# Side-chain replacements in a minibinder against MazF5

The target is the bacterial toxin MazF5.

Target sequence: MVAVPLQGEIWWAETEDKRRPVLVVTRSEAIPVLTGIIVAPLTRTIRNIPSEIRLGVNENLEVECAASFDNLQRIARSALTRRVGSLGPRFGELCHAIKAMTDC

Starting binder: RRKLSKRAKKAYKELDKIFEEEFKELREELGDKSDFFRSKATQFLIRLMLRMERLIDKLAKEEEEEEQ

This is the structural model for those sequences.
Amino acid sequence: MVAVPLQGEIWWAETEDKRRPVLVVTRSEAIPVLTGIIVAPLTRTIRNIPSEIRLGVNENLEVECAASFDNLQRIARSALTRRVGSLGPRFGELCHAIKAMTDC
Amino acid sequence: RRKLSKRAKKAYKELDKIFEEEFKELREELGDKSDFFRSKATQFLIRLMLRMERLIDKLAKEEEEEEQ
Repeated sequence: MVAVPLQGEIWWAETEDKRRPVLVVTRSEAIPVLTGIIVAPLTRTIRNIPSEIRLGVNENLEVECAASFDNLQRIARSALTRRVGSLGPRFGELCHAIKAMTDC
Repeated sequence: RRKLSKRAKKAYKELDKIFEEEFKELREELGDKSDFFRSKATQFLIRLMLRMERLIDKLAKEEEEEEQ
């Protein structure tokens, strides 16, 4: 199965310091024309703040995590290696978390 | 709707070029620091890039509405 990264998907990514899951923040239509895309890294430290999205088994993760929008990263599109899951119907939470960091 | 207009694609390509150079220059300035992605300067550039992407999308949407 060939998958193209889309906004709201969760992927394993090769970052500079370690391999970790990330949530794709960049708009799906822009991803093919960008070398670098914006992602929110997942962490097991859950702070329950507006700039986080809690993720778990419904997103195909082994443990409960939070995608951290106050620690966004720009990574190479090619650094995404394996699709894990997706926000699916929770897409509205993506905009809410972005508003917490910017004026959406 | 799902596809970018030619102007939006061009704007995104220019955005990509600008920020690739800025991130490259910042990485060279900071050297081999392991916390590059956590630095205040890096986080500022990322937030700026996000804001510019949203500006591109807003302008593209306004252009579509004017053509209707």

All structures and binding effects described here are computed predictions, not experimental measurements.

## Design 1: Q43V and R54K

In the starting binder, which serves as the template, Q43 hydrogen-bonds to the backbone of target L72 and R54 rests against target C104. With Q43V and R54K introduced, predicted affinity falls sharply. No reliable bound structure emerges. Valine cannot form the glutamine's side-chain hydrogen bond, which may contribute.

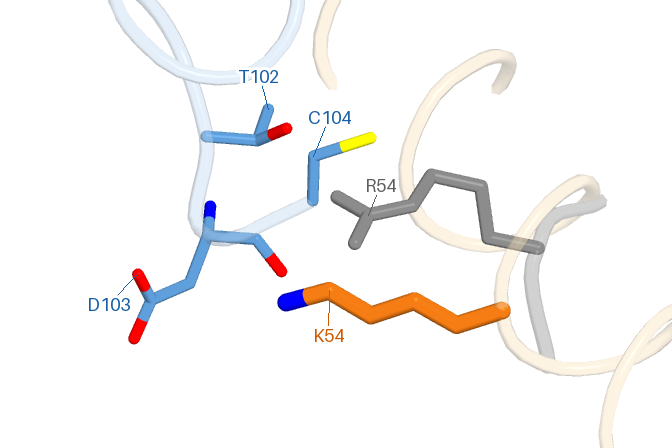
R54K near target T102, D103 and C104, overlaid on the template's pose, with the old side chain gray, the new one orange and target residues blue. Throughout, dashed lines are the polar contacts of just the one model drawn; the discussion ignores those that don't recur across predictions.

## Design 2: E20N, I46T and R51K

Binder E20 forms a salt bridge with target R74, I46 contacts target L72 and Q73, and R51 grazes target T102 and D103. In the model, the variant looks like a better binder than the template. N20 hydrogen-bonds to target T35 and R74, T46 adds target I38 to its contacts, and K51 settles against target T102. The shorter side chains may fit more closely, though none is tested alone. This design becomes the template.

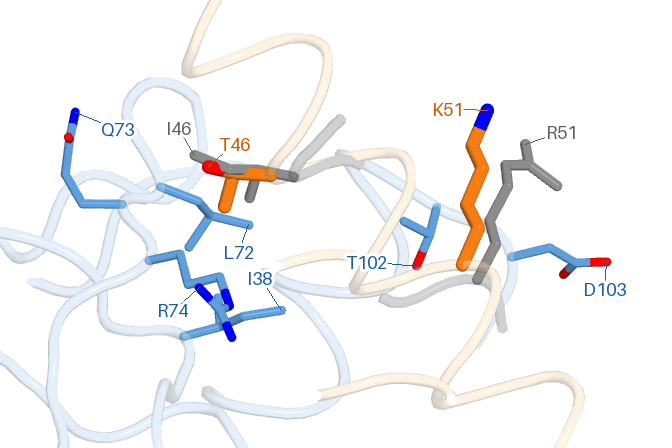
I46T and R51K with target I38, L72, Q73 and T102.

## Design 3: F23W, T46S and D57W

Binder F23 lies against target R74, T46 meets target I38, L72 and Q73, and D57 forms a salt bridge with target R27. These replacements are predicted to be roughly neutral for binding. W23 keeps its contact, S46 trades target I38 for a hydrogen bond to the R74 backbone, and W57 covers target R27 and E29. Gains and losses may cancel, and the template stays.

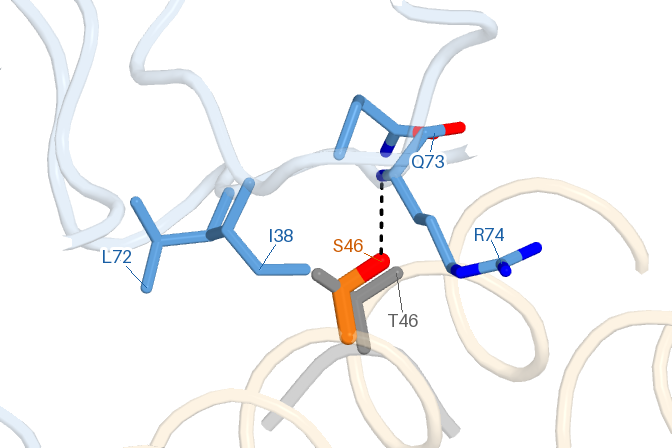
T46S with target I38, L72, Q73 and R74.

## Design 4: K13R, F19Y and R47Y

Binder K13 contacts target V33, F19 grazes target R74, and R47 lies against target M101 while hydrogen-bonding to the D70 backbone. For this variant, modelled binding strength shrinks greatly. R13 keeps its partner and Y19 leans on target R74, but Y47 only brushes target T102. Losing the arginine's hydrogen bond and packing is a plausible cause.

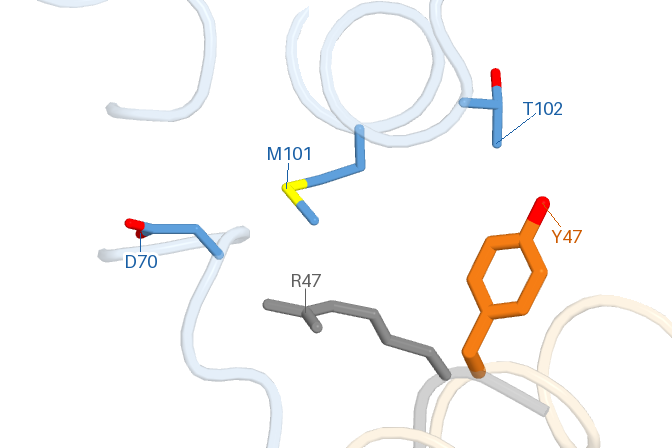
R47Y with target D70, M101 and T102.

## Design 5: R1K, R47S and D57T

Binder R1 hydrogen-bonds to target S28 and touches E29, R47 engages target D70 and M101, and D57 pairs with target R27. Against this variant, the template is predicted to remain much the better binder. K1 only skims target R27, S47 makes no lasting contact, and T57 touches target R27 without a salt bridge. Each site gives something up, so the loss may be shared.

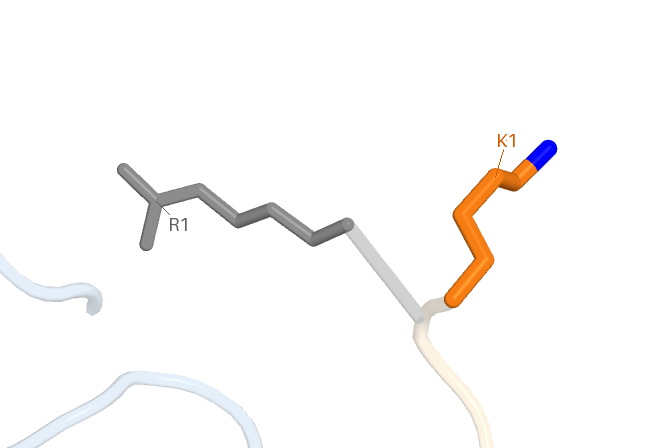
R1K, with the old binder overlaid on the new pose and no target residue close enough to show.

## Design 6: L4N, F19T and N20Y

Binder L4 contacts target E29 and A30, F19 grazes target R74, and N20 hydrogen-bonds to target T35 and R74. The prediction for this set is a far weaker binder. The model cannot place it confidently. Both N4 and T19 remove hydrophobic bulk, and Y20 may be too large for the asparagine's polar site.

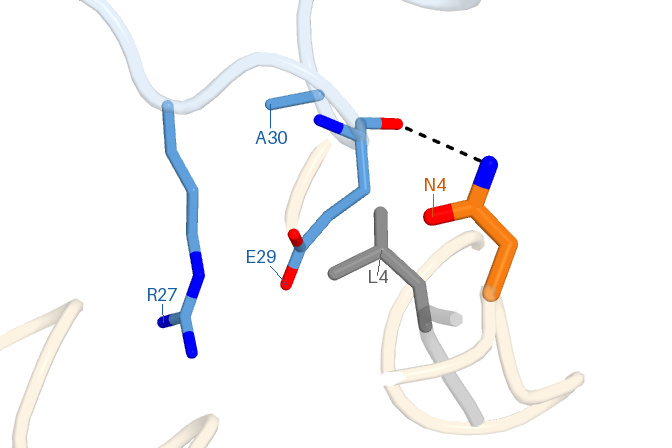
L4N near target R27, E29 and A30.

## Design 7: R1Q, T46I and M49Q

Binder R1 contacts target S28 and E29, T46 meets target I38, L72 and Q73, and M49 lies against target I38 and R74. With these replacements, computed affinity holds about steady. Q1 merely brushes target P32, while I46 keeps the threonine's partners. Q49 retains target I38 and hydrogen-bonds to target R74 and the G36 backbone, perhaps offsetting the loss at position 1. The template is unchanged.

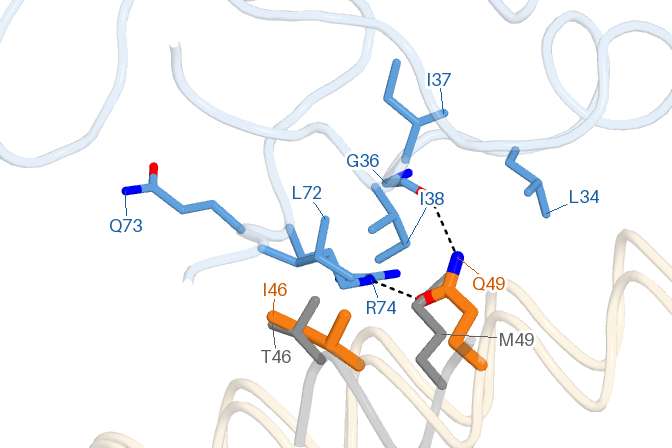
T46I and M49Q with target G36, I38, L72, Q73 and R74.

## Design 8: K9V, F19D and M49Q

Binder K9 contacts target V33, F19 grazes target R74, and M49 rests on target I38 and R74. The variant looks like a much worse binder than the template in the prediction. V9 hardly reaches target V33, D19 touches target R74, and Q49 repeats its hydrogen bonds. Because M49Q is tolerated in design 7, K9V and F19D are the likelier causes.

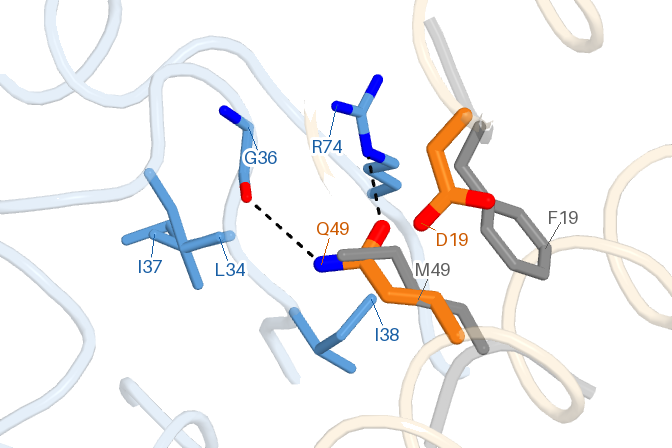
M49Q and F19D with target G36, I38 and R74.

## Design 9: Q43S and M49D

Binder Q43 hydrogen-bonds to target N71, and M49 contacts target I38 and R74. The pair is predicted to be a major setback for binding. No dependable pose is found. Serine may be too short to reach its partner, and aspartate would put a charge against hydrophobic target I38.

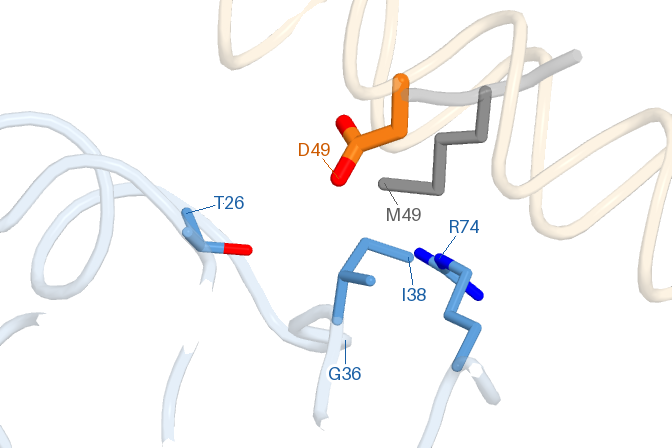
M49D near target T26, G36, I38 and R74.

## Design 10: R1Q, F23M and E66A

Binder R1 contacts target S28 and E29, F23 lies against target R74, and E66 has no consistent partner. Predicted binding strength drops steeply for this variant. None of the new residues holds a contact. R1Q is tolerated in design 7, so suspicion falls on F23M, which removes a flat ring from beside the target's arginine, although E66A is not excluded.

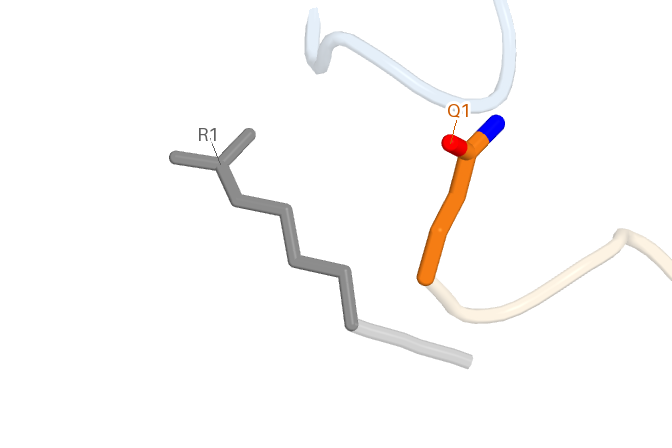
R1Q, with the old binder overlaid on the new pose and no target residue within drawing range.

## Design 11: D16Y, F19W and R27H

Binder D16 touches target L34, hydrogen-bonds to target T35 and the T35 and G36 backbone, and forms a salt bridge with target R74. Binder F19 and R27 graze target R74 and E16, respectively. The template is expected to bind far better than this variant. The complex cannot be modelled with confidence. Tyrosine, bulky and uncharged, probably cannot sustain the aspartate's polar network.

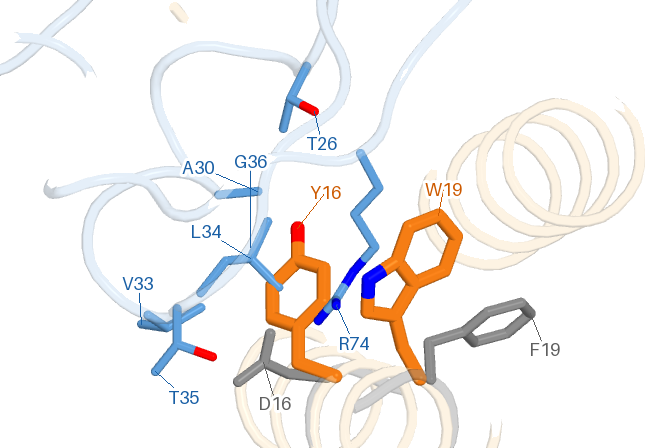
D16Y and F19W near target L34, T35, G36 and R74, overlaid on the template's pose.

## Design 12: R1M and R54Y

Binder R1 hydrogen-bonds to target S28 and touches E29, while R54 contacts target I98 and hydrogen-bonds to T102. The model indicates a weaker binder. M1 still rests on target S28 and E29, and Y54 shifts to target D103. Neither preserves its predecessor's hydrogen bond, which may explain the decline.

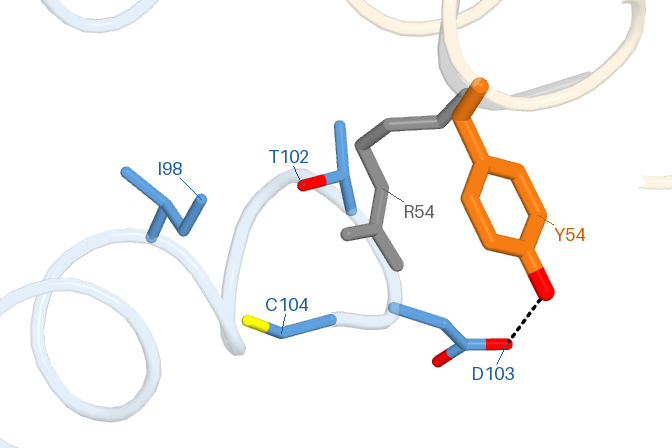
R54Y with target I98, T102, D103 and C104.

## Design 13: Y12W and Q43S

Binder Y12 sits against target A30 and L34, and Q43 hydrogen-bonds to target N71. With both replaced, predicted affinity falls a long way. The binder has no convincing placement. Tryptophan may crowd the hydrophobic patch, but Q43S also appears in design 9, which likewise loses its pose.

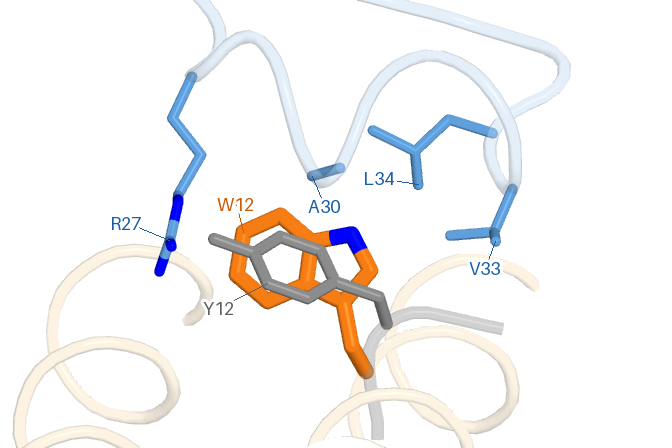
Y12W near target R27, A30, V33 and L34, overlaid on the template's pose.

## Design 14: S34P and D57Y

Binder S34 lies in a loop without a regular target contact, and D57 forms a salt bridge with target R27. This variant is modelled as a better binder than the template. P34 brushes target D17, and Y57 lies against target R27. Binder F37 regains target Q73, and Q43 regains its hydrogen bond to the target L72 backbone. Proline may stiffen the loop while the ring supports the arginine, but their effects are not separated. This design becomes the template.

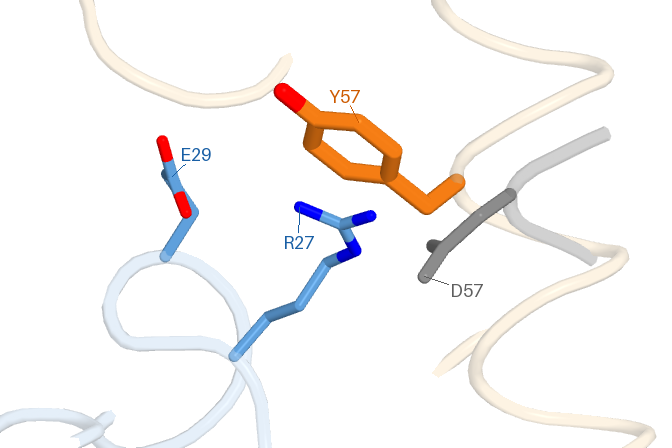
D57Y with target R27 and E29.

## Design 15: F19L and E53Q

Binder F19 grazes target R74, and E53 both touches and hydrogen-bonds to target T26. The replacements count as a large predicted loss for binding. L19 has no persistent contact, and Q53 keeps the hydrogen bond but not the packing. Binder Q43 and K51 also lose their holds on target L72 and T102. These modest changes do not fully explain so large a drop.

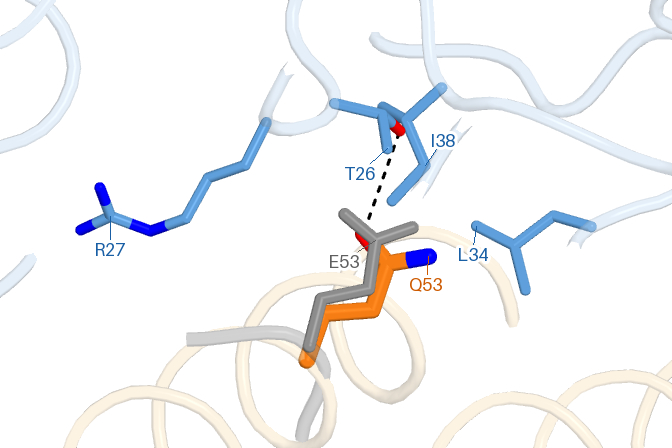
E53Q with target T26, R27, L34 and I38.

## Design 16: K13R, K51R and Y57E

Binder K13, K51 and Y57 contact target V33, T102 and R27, respectively. Computed binding strength declines for this variant. R13 keeps its contact, R51 scarcely reaches target T102, and E57 forms a salt bridge with target R27. The restored charge pair appears insufficient to offset the other changes, including loss of the ring.

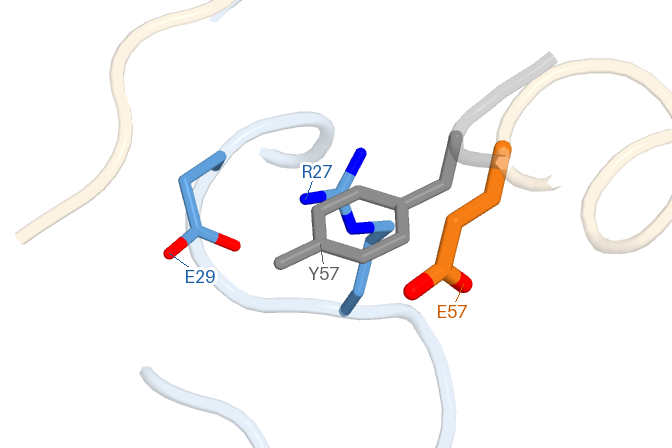
Y57E with target R27 and E29.

## Design 17: R47L and Y57E

Binder R47 now only grazes target M101, and Y57 rests on target R27. The template is predicted to outperform this variant by a wide margin. L47 presses against target M101, while E57 touches target R27 without a salt bridge. Binder Y12, F37 and L50 lose target L34, Q73 and V25, respectively, suggesting a broader loosening of the interface.

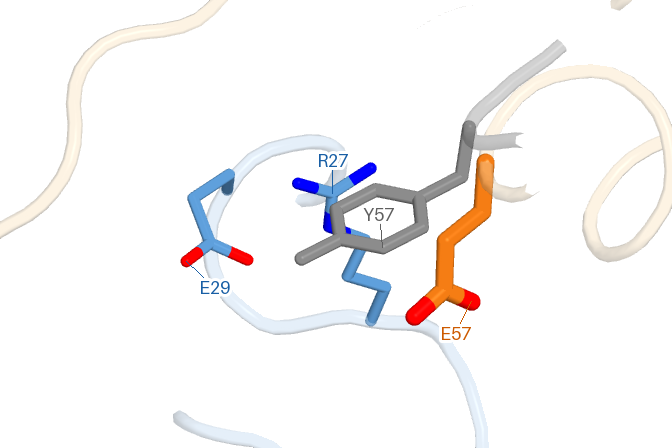
Y57E beside target R27 and E29.

## The resulting binder

Design 14 is the best predicted binder, carrying E20N, S34P, I46T, R51K and D57Y relative to the start.

Final sequence: RRKLSKRAKKAYKELDKIFNEEFKELREELGDKPDFFRSKATQFLTRLMLKMERLIYKLAKEEEEEEQ

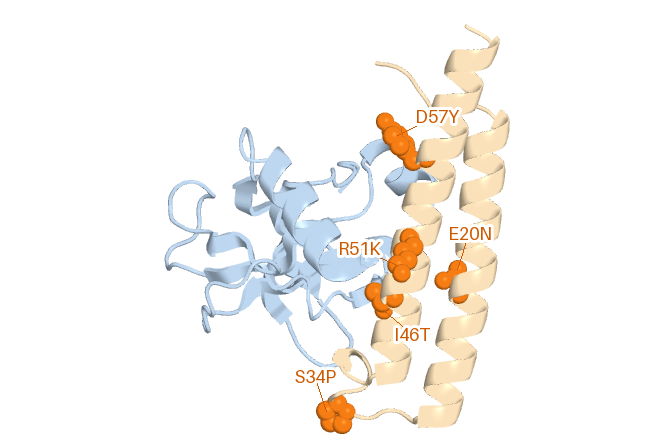
The final complex, with the target pale blue, the binder pale orange and side chains that differ from the start as orange spheres.

## What the predictions favor against MazF5

Because replacements are always made in groups, preferences at single positions remain inferences.

On the binder's first helix, the predictions favor short polar residues, D16 and N20, for target T35, G36 and R74. Aromatic residues flank them, with Y12 on target A30, V33 and L34, and F23 against target R74.

On the second helix, they favor Q43 reaching target N71 and the L72 backbone. Uncharged residues suit the surface around target I38: threonine or isoleucine at 46, methionine or possibly glutamine at 49, and leucine at 50. Binder K51, E53 and R54 meet target T102, T26 and I98, respectively. Tyrosine at 57 against target R27, together with proline at loop position 34, is preferred to the original pair.

The predictions discourage shortening Q43, putting a charge at 49, or adding bulk at 12, 16 or 20. They also favor keeping F19 and R47. Despite their light contacts in the later models, every design that replaces either is predicted to bind far worse.